Designing a minibinder against a cyclic nucleotide-binding domain

The target is a cyclic nucleotide-binding domain-containing protein, or one domain of it. Its site is a largely nonpolar surface of helices, including L85, I88 and the stretch from H114 to F149, bordered by loops and by R64 on a strand.

Target sequence: MALDDDILILSSVKLFQGFTQEQLRLLAFGAETTVLQADHKLYREDDVADSAYIVVSGLITLYRELGGERVPIGTAGPGTMLSELALIADTNRLTSASAAVDSEVIRLSRKMFHRILEEYPEIAVLLHERILEEFQQMIARIEELAPRFTG

The binder has 92 residues, with helix 2 lying along the site and helices 1 and 3 at its edges.

Starting design: DLLKKLSKLVDKLLDSNFDDEDKELIAEFVILAKAYYYIKAFASGDGDPKFYEFLDILNELEKAIKKGDDDAFKKALKELKKIVKKIMKEDE

Structure prediction before any mutation:
């Protein structure tokens, strides 16, 4: 069944680790599936990010446009989530994204996800702990990469 | 501890010069910081006034990075330093 297939894919996403089957069902019910032909642009850099995407099949290329030229940043294969923090925070797309080959993606909106957080506060507590860890790791990463001040 | 780490980071960023790759990493940091404070608000169920002030400064940082406006970027970092110190004093 298409809903059962979506639940299976959602259960494999790291952000949703620890969600119950009921919670995953709600995500799947609110999800929108989109088929992309090769070269179809999924979103552009600096667009408002009101949703996240999960790659079901195919391959998505992430890139920036600098001086009229595409600069590849990375790729996303099946099971990879794009713009996952857009489910939580008002933000913009950091890169452009397009299908490298015929692809299928699941779209999850921030509006729907916020309603799940309101209905299941335990998810918010779980995600708070995970995002805190990621935030601390990002602080450490930037400290290591920033040019050092030597007095 | 989060606040102490953040304060230290902001000091280092204020003394640094950045290329485009560094600014992309800082943009990721800003998104993660916004997400942290949004999810904390959901988890606590509160309307903490410090959150809204912090969010305004993060939005200023995001704008400055997008525009490549180095003066606005440093101004926003100075405001971030101030709000972090204010929060640390209130937690004593």
């Amino acid at each position: 069944m298409a809903l059962d297939d979506d639940i299976l894919i959602l259960s494999s996403v790291k952000l949703f680790q620890g969600f119950t089957q009921e919670q995953l069902r709600l995500l799947a019910f609110g999800a929108e599936t989109t088929v992309l032909q090769a070269d179809h642009k999924l979103y552009r850099e600096d667009d408002v990010a009101d949703s996240a995407y999960i790659v079901v099949s195919g391959l998505i290329t992430l890139y920036r446009e600098l001086g009229g030229e595409r600069v590849p940043i990375g790729t996303a294969g099946p099971g990879t989530m794009l713009s996952e923090l857009a489910l939580i925070a008002d933000t913009n797309r950091l890169t452009s994204a397009s299908a490298a080959v015929d692809s299928e993606v699941i779209r999850l909106s921030r509006k729907m996800f916020h309603r799940i957080l309101e209905e299941y506060p335990e998810i918010a507590v779980l995600l708070h702990e995970r995002i805190l860890e990621e935030f601390q790791q990002m602080i450490a990463r930037i400290e290591e990469l920033a040019p050092r001040f030597t007095g | 501890d989060l606040l102490k780490k953040l304060s230290k980071l902001v000091d280092k960023l204020l003394d640094s010069n950045f290329d485009d790759e560094d600014k992309e990493l800082i943009a990721e940091f800003v998104i993660l910081a916004k997400a942290y404070y949004y999810i904390k608000a959901f988890a606590s169920g509160d309307g903490d006034p410090k959150f809204y002030e912090f969010l305004d400064i993060l939005n200023e940082l995001e704008k400055a990075i997008k525009k490549g406006d180095d003066d606005a970027f440093k101004k926003a970092l100075k405001e971030l330093k101030k709000i972090v110190k204010k929060i640390m004093k209130e937690d004593e």

All structures and outcomes here are computer predictions, not measurements. Each candidate adds mutations to the template, the best binder so far, and is compared with it.

1. May I ask whether N17M, L25V and F29W are bad news for binding? Prediction: yes, bad news. On helix 2, W29 keeps phenylalanine's contacts with target F135, M138, I139 and I142. V25 reaches target L145 but loses M138 and I142, while M17, in a loop, only grazes the target. Binder L32 also loses M138, so the bulky tryptophan and shorter valine may fit this patch less well.

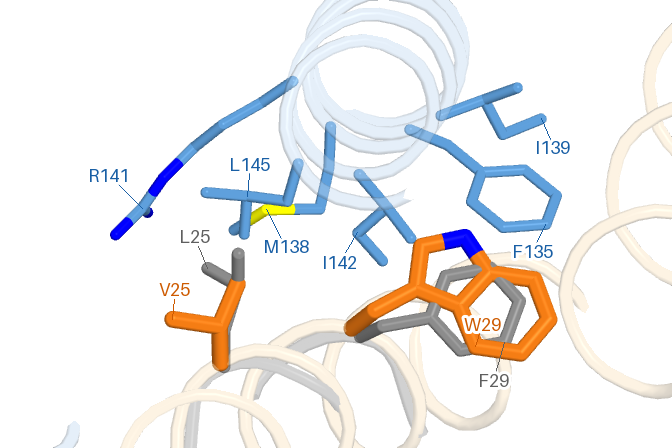
F29W and L25V near target F135, M138 and I142, with old side chains gray, new ones orange and target residues blue. Each close-up shows one of several predicted models, with close polar atoms joined by dashes; the text counts only contacts that most of the models share.

2. Do L9I, A33V and F42L compromise recognition of the target? Prediction: yes, recognition is compromised. On helix 1, L9 touches target I139, I142 and E143, but I9 keeps only I139. V33 still meets target F135. On helix 2, F42 lies against target H114, L117 and E118, whereas L42 only brushes L117 and A124. Thinner packing at both ends of the site may be the cost.

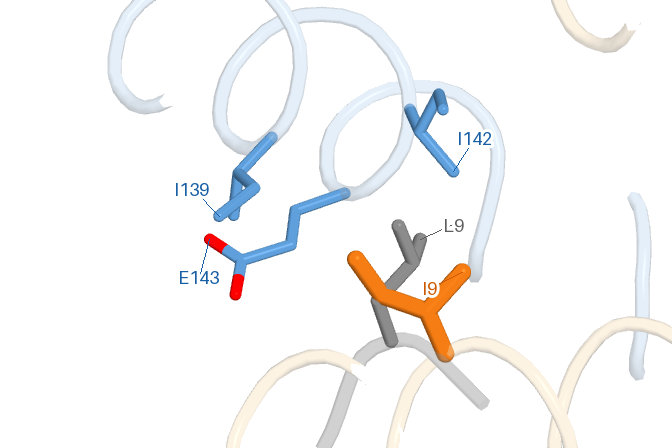
L9I beside target I139, I142 and E143.

3. Should the L6F, I39L candidate be considered a downgrade from the template? Prediction: yes, a large downgrade. On helix 1, position 6 moves from a light touch on target I139 to resting against F135. On helix 2, L39 gains target I88 but loses L117 and I131, and binder Y38 shifts its hydrogen bond from target D90 to H114. The contacts do not clearly explain so large a drop.

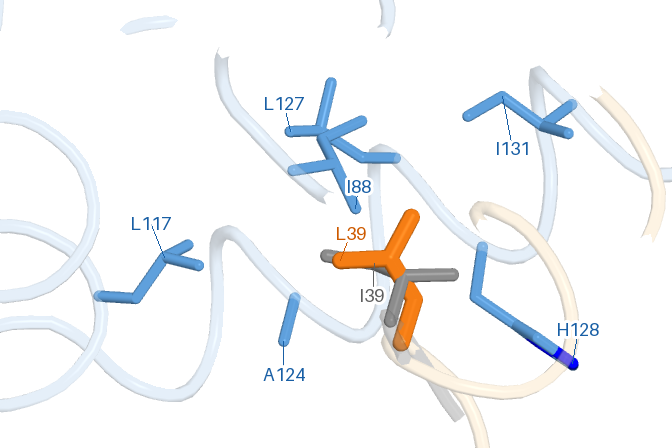
I39L among target I88, L117, A124, L127, H128 and I131.

4. Are L13Y, I39L and A43V bad news for binding? Prediction: yes, very bad news. On helix 1, Y13 turns a faint contact with target I142 into packing and a hydrogen bond to its backbone. L39 trades target L117 for I88. V43 keeps target A124 and V125 but loses H128, as does binder K40. Losing cover over that histidine may matter, though no mutation is isolated.

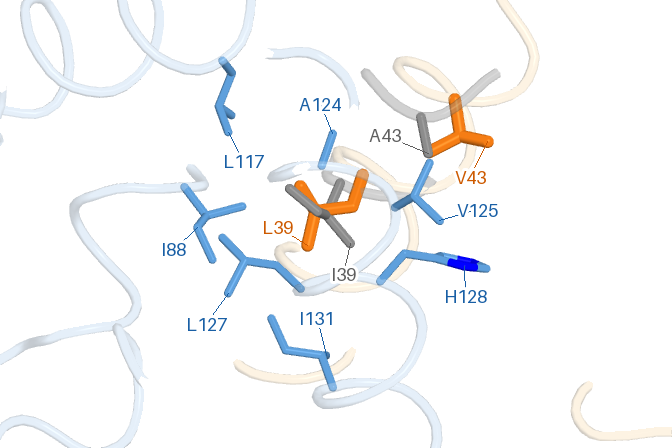
I39L and A43V near target A124, V125 and H128.

5. Do E24F, Y37F and A43L compromise recognition? Prediction: no, recognition improves. All lie on helix 2. F24 gives up glutamate's salt bridge to target R64 but lies against R64, L94 and T95. F37, lacking tyrosine's hydroxyl, meets target F135 more fully. L43 keeps target A124 and H128 while losing V125. Added nonpolar contact plausibly outweighs the lost charge pair. All three mutations enter the template.

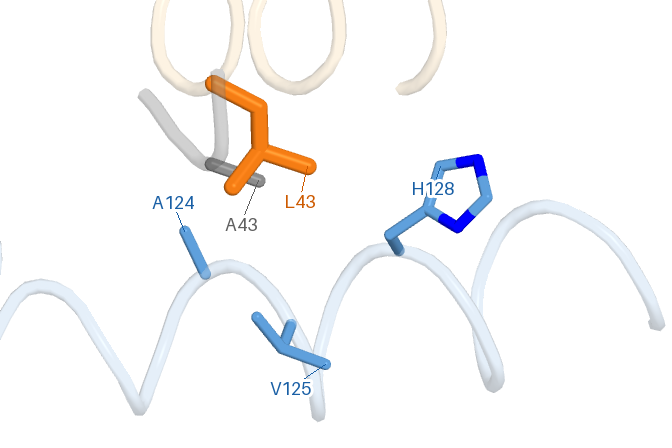
A43L beside target A124, V125 and H128.

6. Is the F29Y, A33G, A35L candidate a downgrade? Prediction: yes, a severe downgrade. The binder cannot be placed reliably, so its new contacts are unknown. In the template, F29 and A33 face target F135, and A35 sits against target L85, I88 and I131. A hydroxyl in a nonpolar patch, a helix-loosening glycine and a leucine in an alanine's space could each contribute.

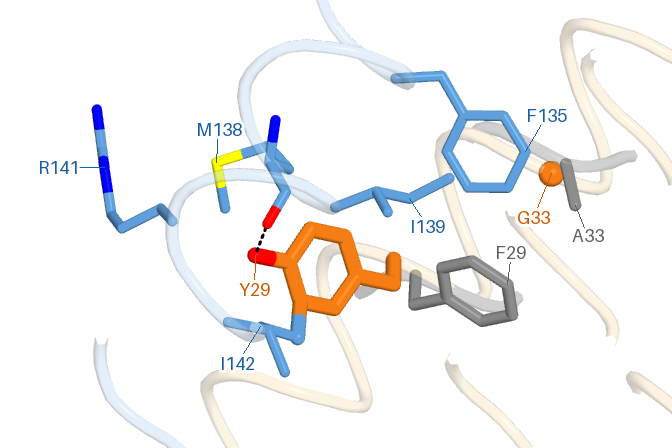
F29Y and A33G with target F135, M138, I139, R141 and I142.

7. May I ask whether F18L and L32I are bad news for binding? Prediction: no, good news. Loop residue 18 stays against target F149, and I32, in mid-helix 2, keeps leucine's partners, target L85, E134, F135 and M138. Binder E28 gains target M138, while binder N17 loses a backbone hydrogen bond to F149. A subtly better fit is possible, but the contacts leave the gain unexplained. Both mutations are carried forward.

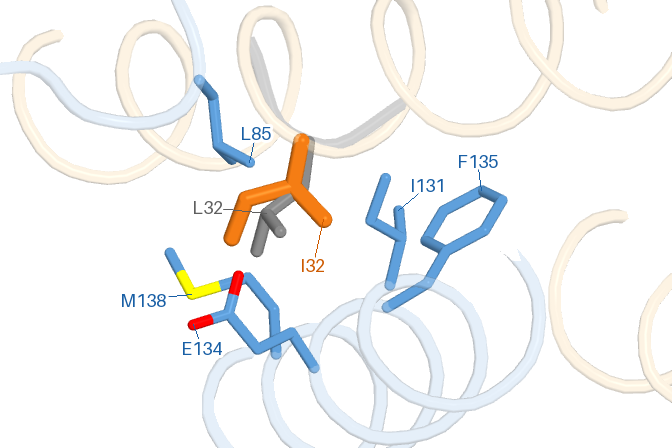
L32I among target L85, E134, F135 and M138.

8. Do L13M, D22N and K66L compromise recognition? Prediction: yes, recognition suffers. M13 loses leucine's light contact with target F149, which N22 still touches. On helix 3, L66 adds contact with target N92 but cannot make lysine's hydrogen bond to the backbone of target D46. That polar edge may suit leucine poorly, though binder L9 and F29 also lose target I139.

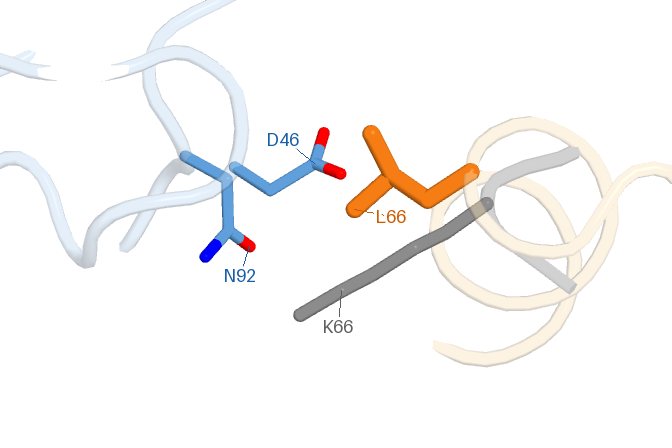
K66L beside target D46 and N92.

9. Should the F24L, A33V, K34R candidate count as a downgrade? Prediction: yes, a large one. L24 keeps target R64 but exchanges L94 and T95 for I73. R34 touches target A89 in place of lysine's hydrogen bond to the D90 backbone. V33 stays against target F135, but binder F37 loses it. Valine may crowd this spot, and the missing hydrogen bond may add to the damage.

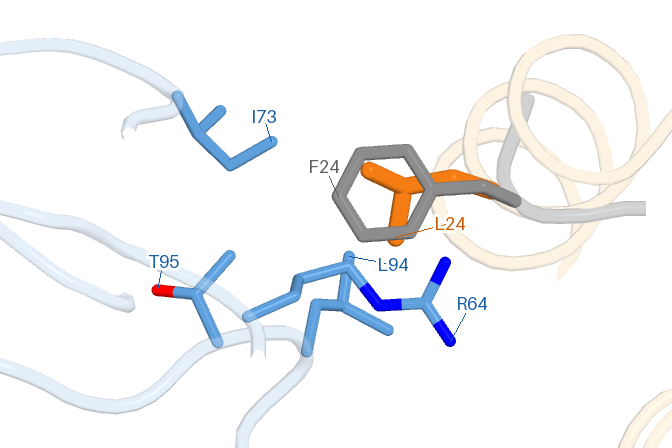
F24L near target R64, I73, L94 and T95.

10. Are D20S, F29Y and E62Y bad news for binding? Prediction: yes, very bad news. S20 drops a salt bridge to target R64. Y29 hydrogen-bonds to target R141 but leaves F135 and I139, and binder L25 loses M138, R141 and I142. On helix 3, Y62 replaces hydrogen bonds to target T91 and N92 with one to D46. The hydroxyl at 29 may draw the ring away from its nonpolar seat.

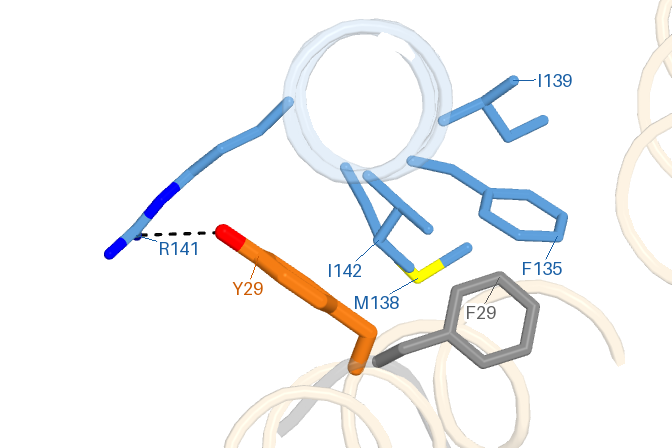
F29Y near target F135, M138, I139, R141 and I142.

11. Do D22N, F24L and I39L compromise recognition? Prediction: no, recognition is essentially unaffected. N22 stays on target F149, L24 touches target I73 and L94 while losing R64 and T95, and L39 adds target A124 to I88, L127 and H128. Each mutation has appeared in a losing candidate, which suggests those losses depend on the accompanying mutations or on the template. The template is unchanged.

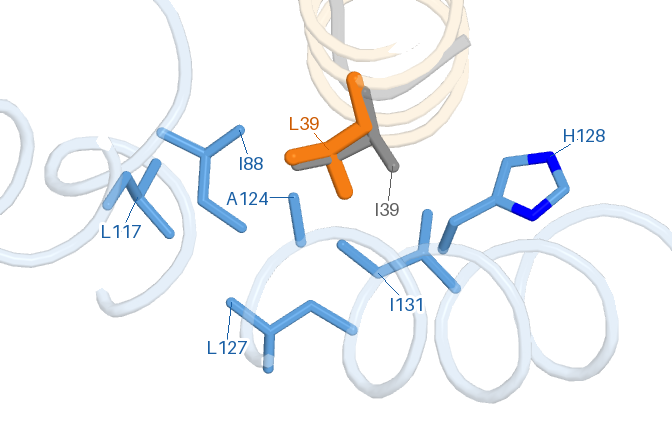
I39L among target I88, A124, L127 and H128.

12. Is the S16A, F29L, K40S candidate a downgrade from the template? Prediction: no, an upgrade. Loop residue A16 keeps target F149. L29 holds target F135, M138 and I142 and releases I139, which binder L6 picks up. S40 replaces lysine's packing against target H128 with a hydrogen bond. A compact nonpolar residue at 29 and a short polar one at 40 may seat the helix better, though the credit is shared. All three join the template.

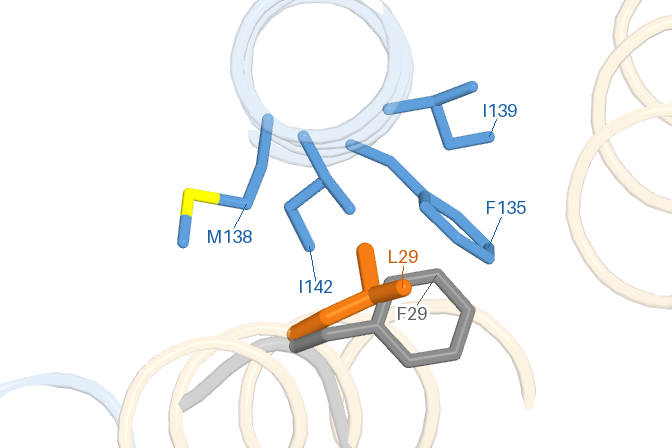
F29L among target F135, M138, I139 and I142.

13. May I ask whether D22E, Y38F and I39L are bad news for binding? Prediction: no, neither good nor bad. E22 keeps target F149 but loses the salt bridge to R148, as does binder D19. F38 stays against target I88 and H114 without tyrosine's hydrogen bond to H114, and L39 keeps isoleucine's partners. These polar links may count for little, or binder N17's new hydrogen bonds to target T150 may compensate.

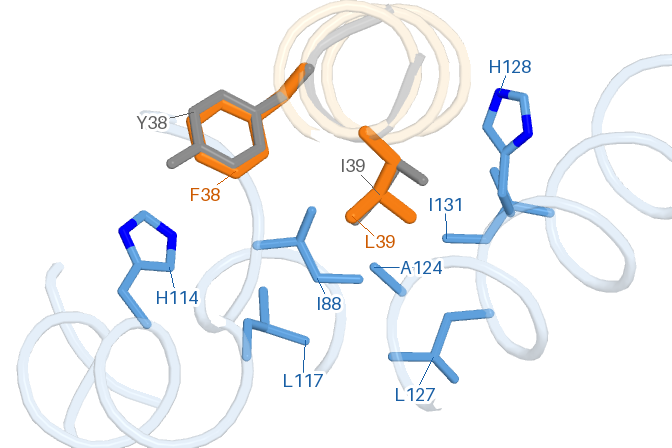
I39L and Y38F near target I88, H114, L127 and H128.

14. Do Y38F, D56K and K66S compromise recognition? Prediction: no, recognition is about the same. F38 again keeps its ring against target I88 and H114. Position 56, on helix 3, makes no lasting target contact with either charge. S66, like lysine and unlike leucine, hydrogen-bonds to target D46, which suggests that polarity matters more than length here.

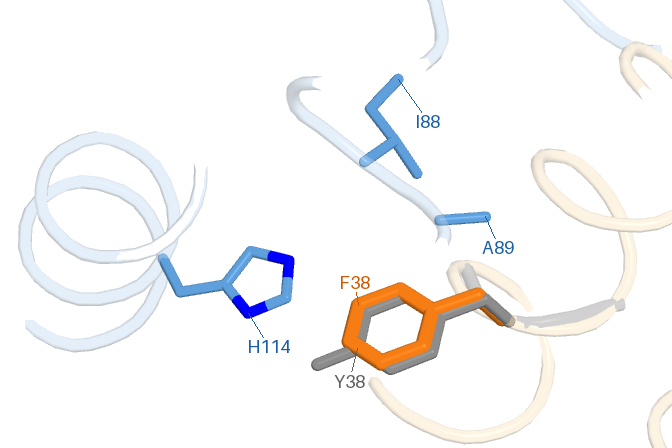
Y38F beside target I88, A89 and H114.

15. Should the K5A, Y38F, I39L candidate be considered a downgrade? Prediction: no, essentially a lateral move. On helix 1, alanine touches target I139 as lysine does, and F38 and L39 keep their packing partners. Binder D19 and D22 both lose their salt bridges to target R148, further suggesting that these pairs contribute little.

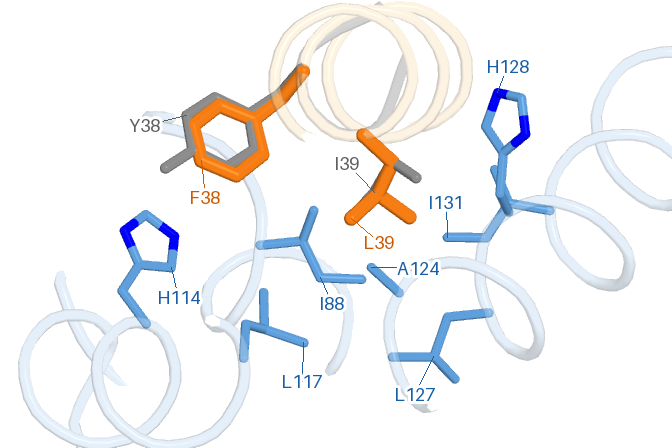
I39L and Y38F near target I88, H114, A124, L127 and H128.

16. Are K5A, D19N and Y38F bad news for binding? Prediction: no, neither good nor bad. A5 keeps target I139, and F38 keeps target I88 and H114. The neutral loop residue N19 gives up aspartate's salt bridge to target R148 and finds no lasting replacement. Charge pairs at an interface's rim often gain little because water competes for them, which may apply here.

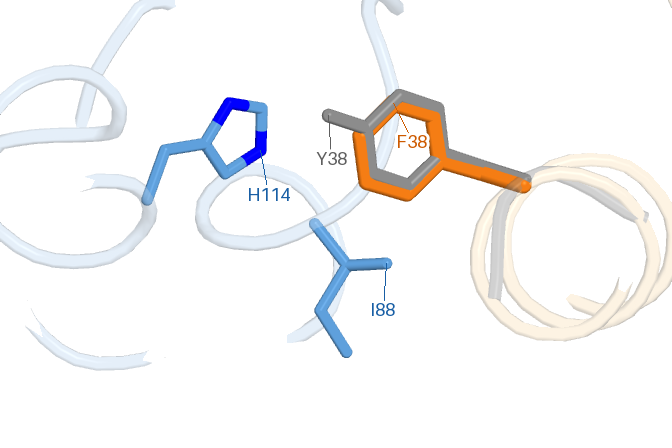
Y38F beside target I88 and H114.

17. Do L2D and L13Y compromise recognition? Prediction: yes, severely. At the start of helix 1, L2 covers target L132 and F135, whereas D2 leaves both and hydrogen-bonds to Q136. Y13 touches target F149 as leucine does. Binder L6 loses target F135 and I139, and L9 loses I139, so the charge may pull helix 1 off this nonpolar surface. However, L13Y is also in candidate 4 and may share the blame.

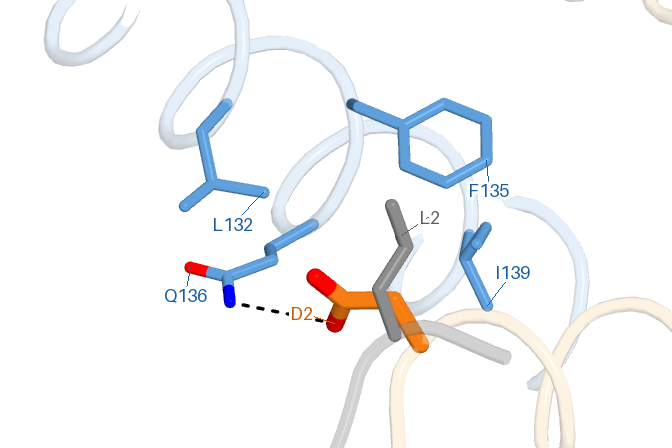
L2D near target L132, F135, Q136 and I139.

The best design is candidate 12, carrying S16A, F18L, E24F, F29L, L32I, Y37F, K40S and A43L. Its modelled interface is confident, and it is predicted to bind far better than the start.

Final design: DLLKKLSKLVDKLLDANLDDEDKFLIAELVIIAKAYFYISAFLSGDGDPKFYEFLDILNELEKAIKKGDDDAFKKALKELKKIVKKIMKEDE

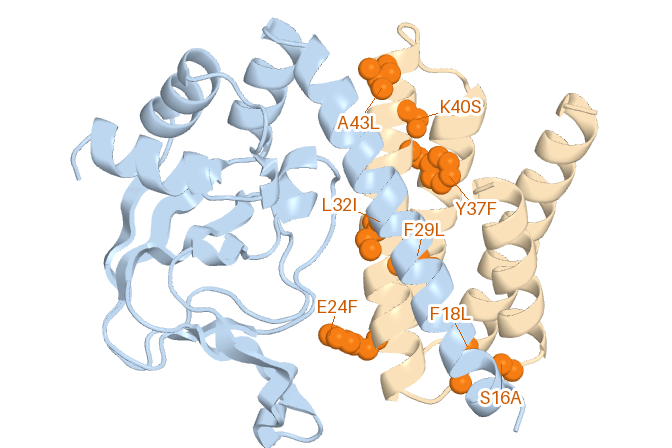
The whole final complex, with the target pale blue, the binder pale orange and side chains that differ from the start as orange spheres.

The predictions favor broad nonpolar cover of the target's helices, though mutations tested in groups make each preference an inference. Around target F135, M138, I139 and I142, they favor binder leucines at 2, 6, 9, 25 and 29, isoleucine at 32, alanine at 33 and phenylalanine at 37. Toward target I88 and the H114 to I131 stretch, they favor alanine at 35, aromatic rings at 36, 38 and 42, isoleucine or leucine at 39 and leucine at 43, with serine at 40 bonding to H128.

At the edges, they favor phenylalanine or leucine at binder position 24 against target L94, and polar residues at 34, 62 and 66 that hydrogen-bond to target loops. Binder D20 pairs with target R64, while the salt bridges to R148 and the hydroxyl of binder Y38 appear dispensable. The changes to avoid, each seen only in candidates predicted to bind worse, include a charge at 2, tyrosine at 13, tyrosine or tryptophan at 29, valine or glycine at 33, and leucine at 35 or 66.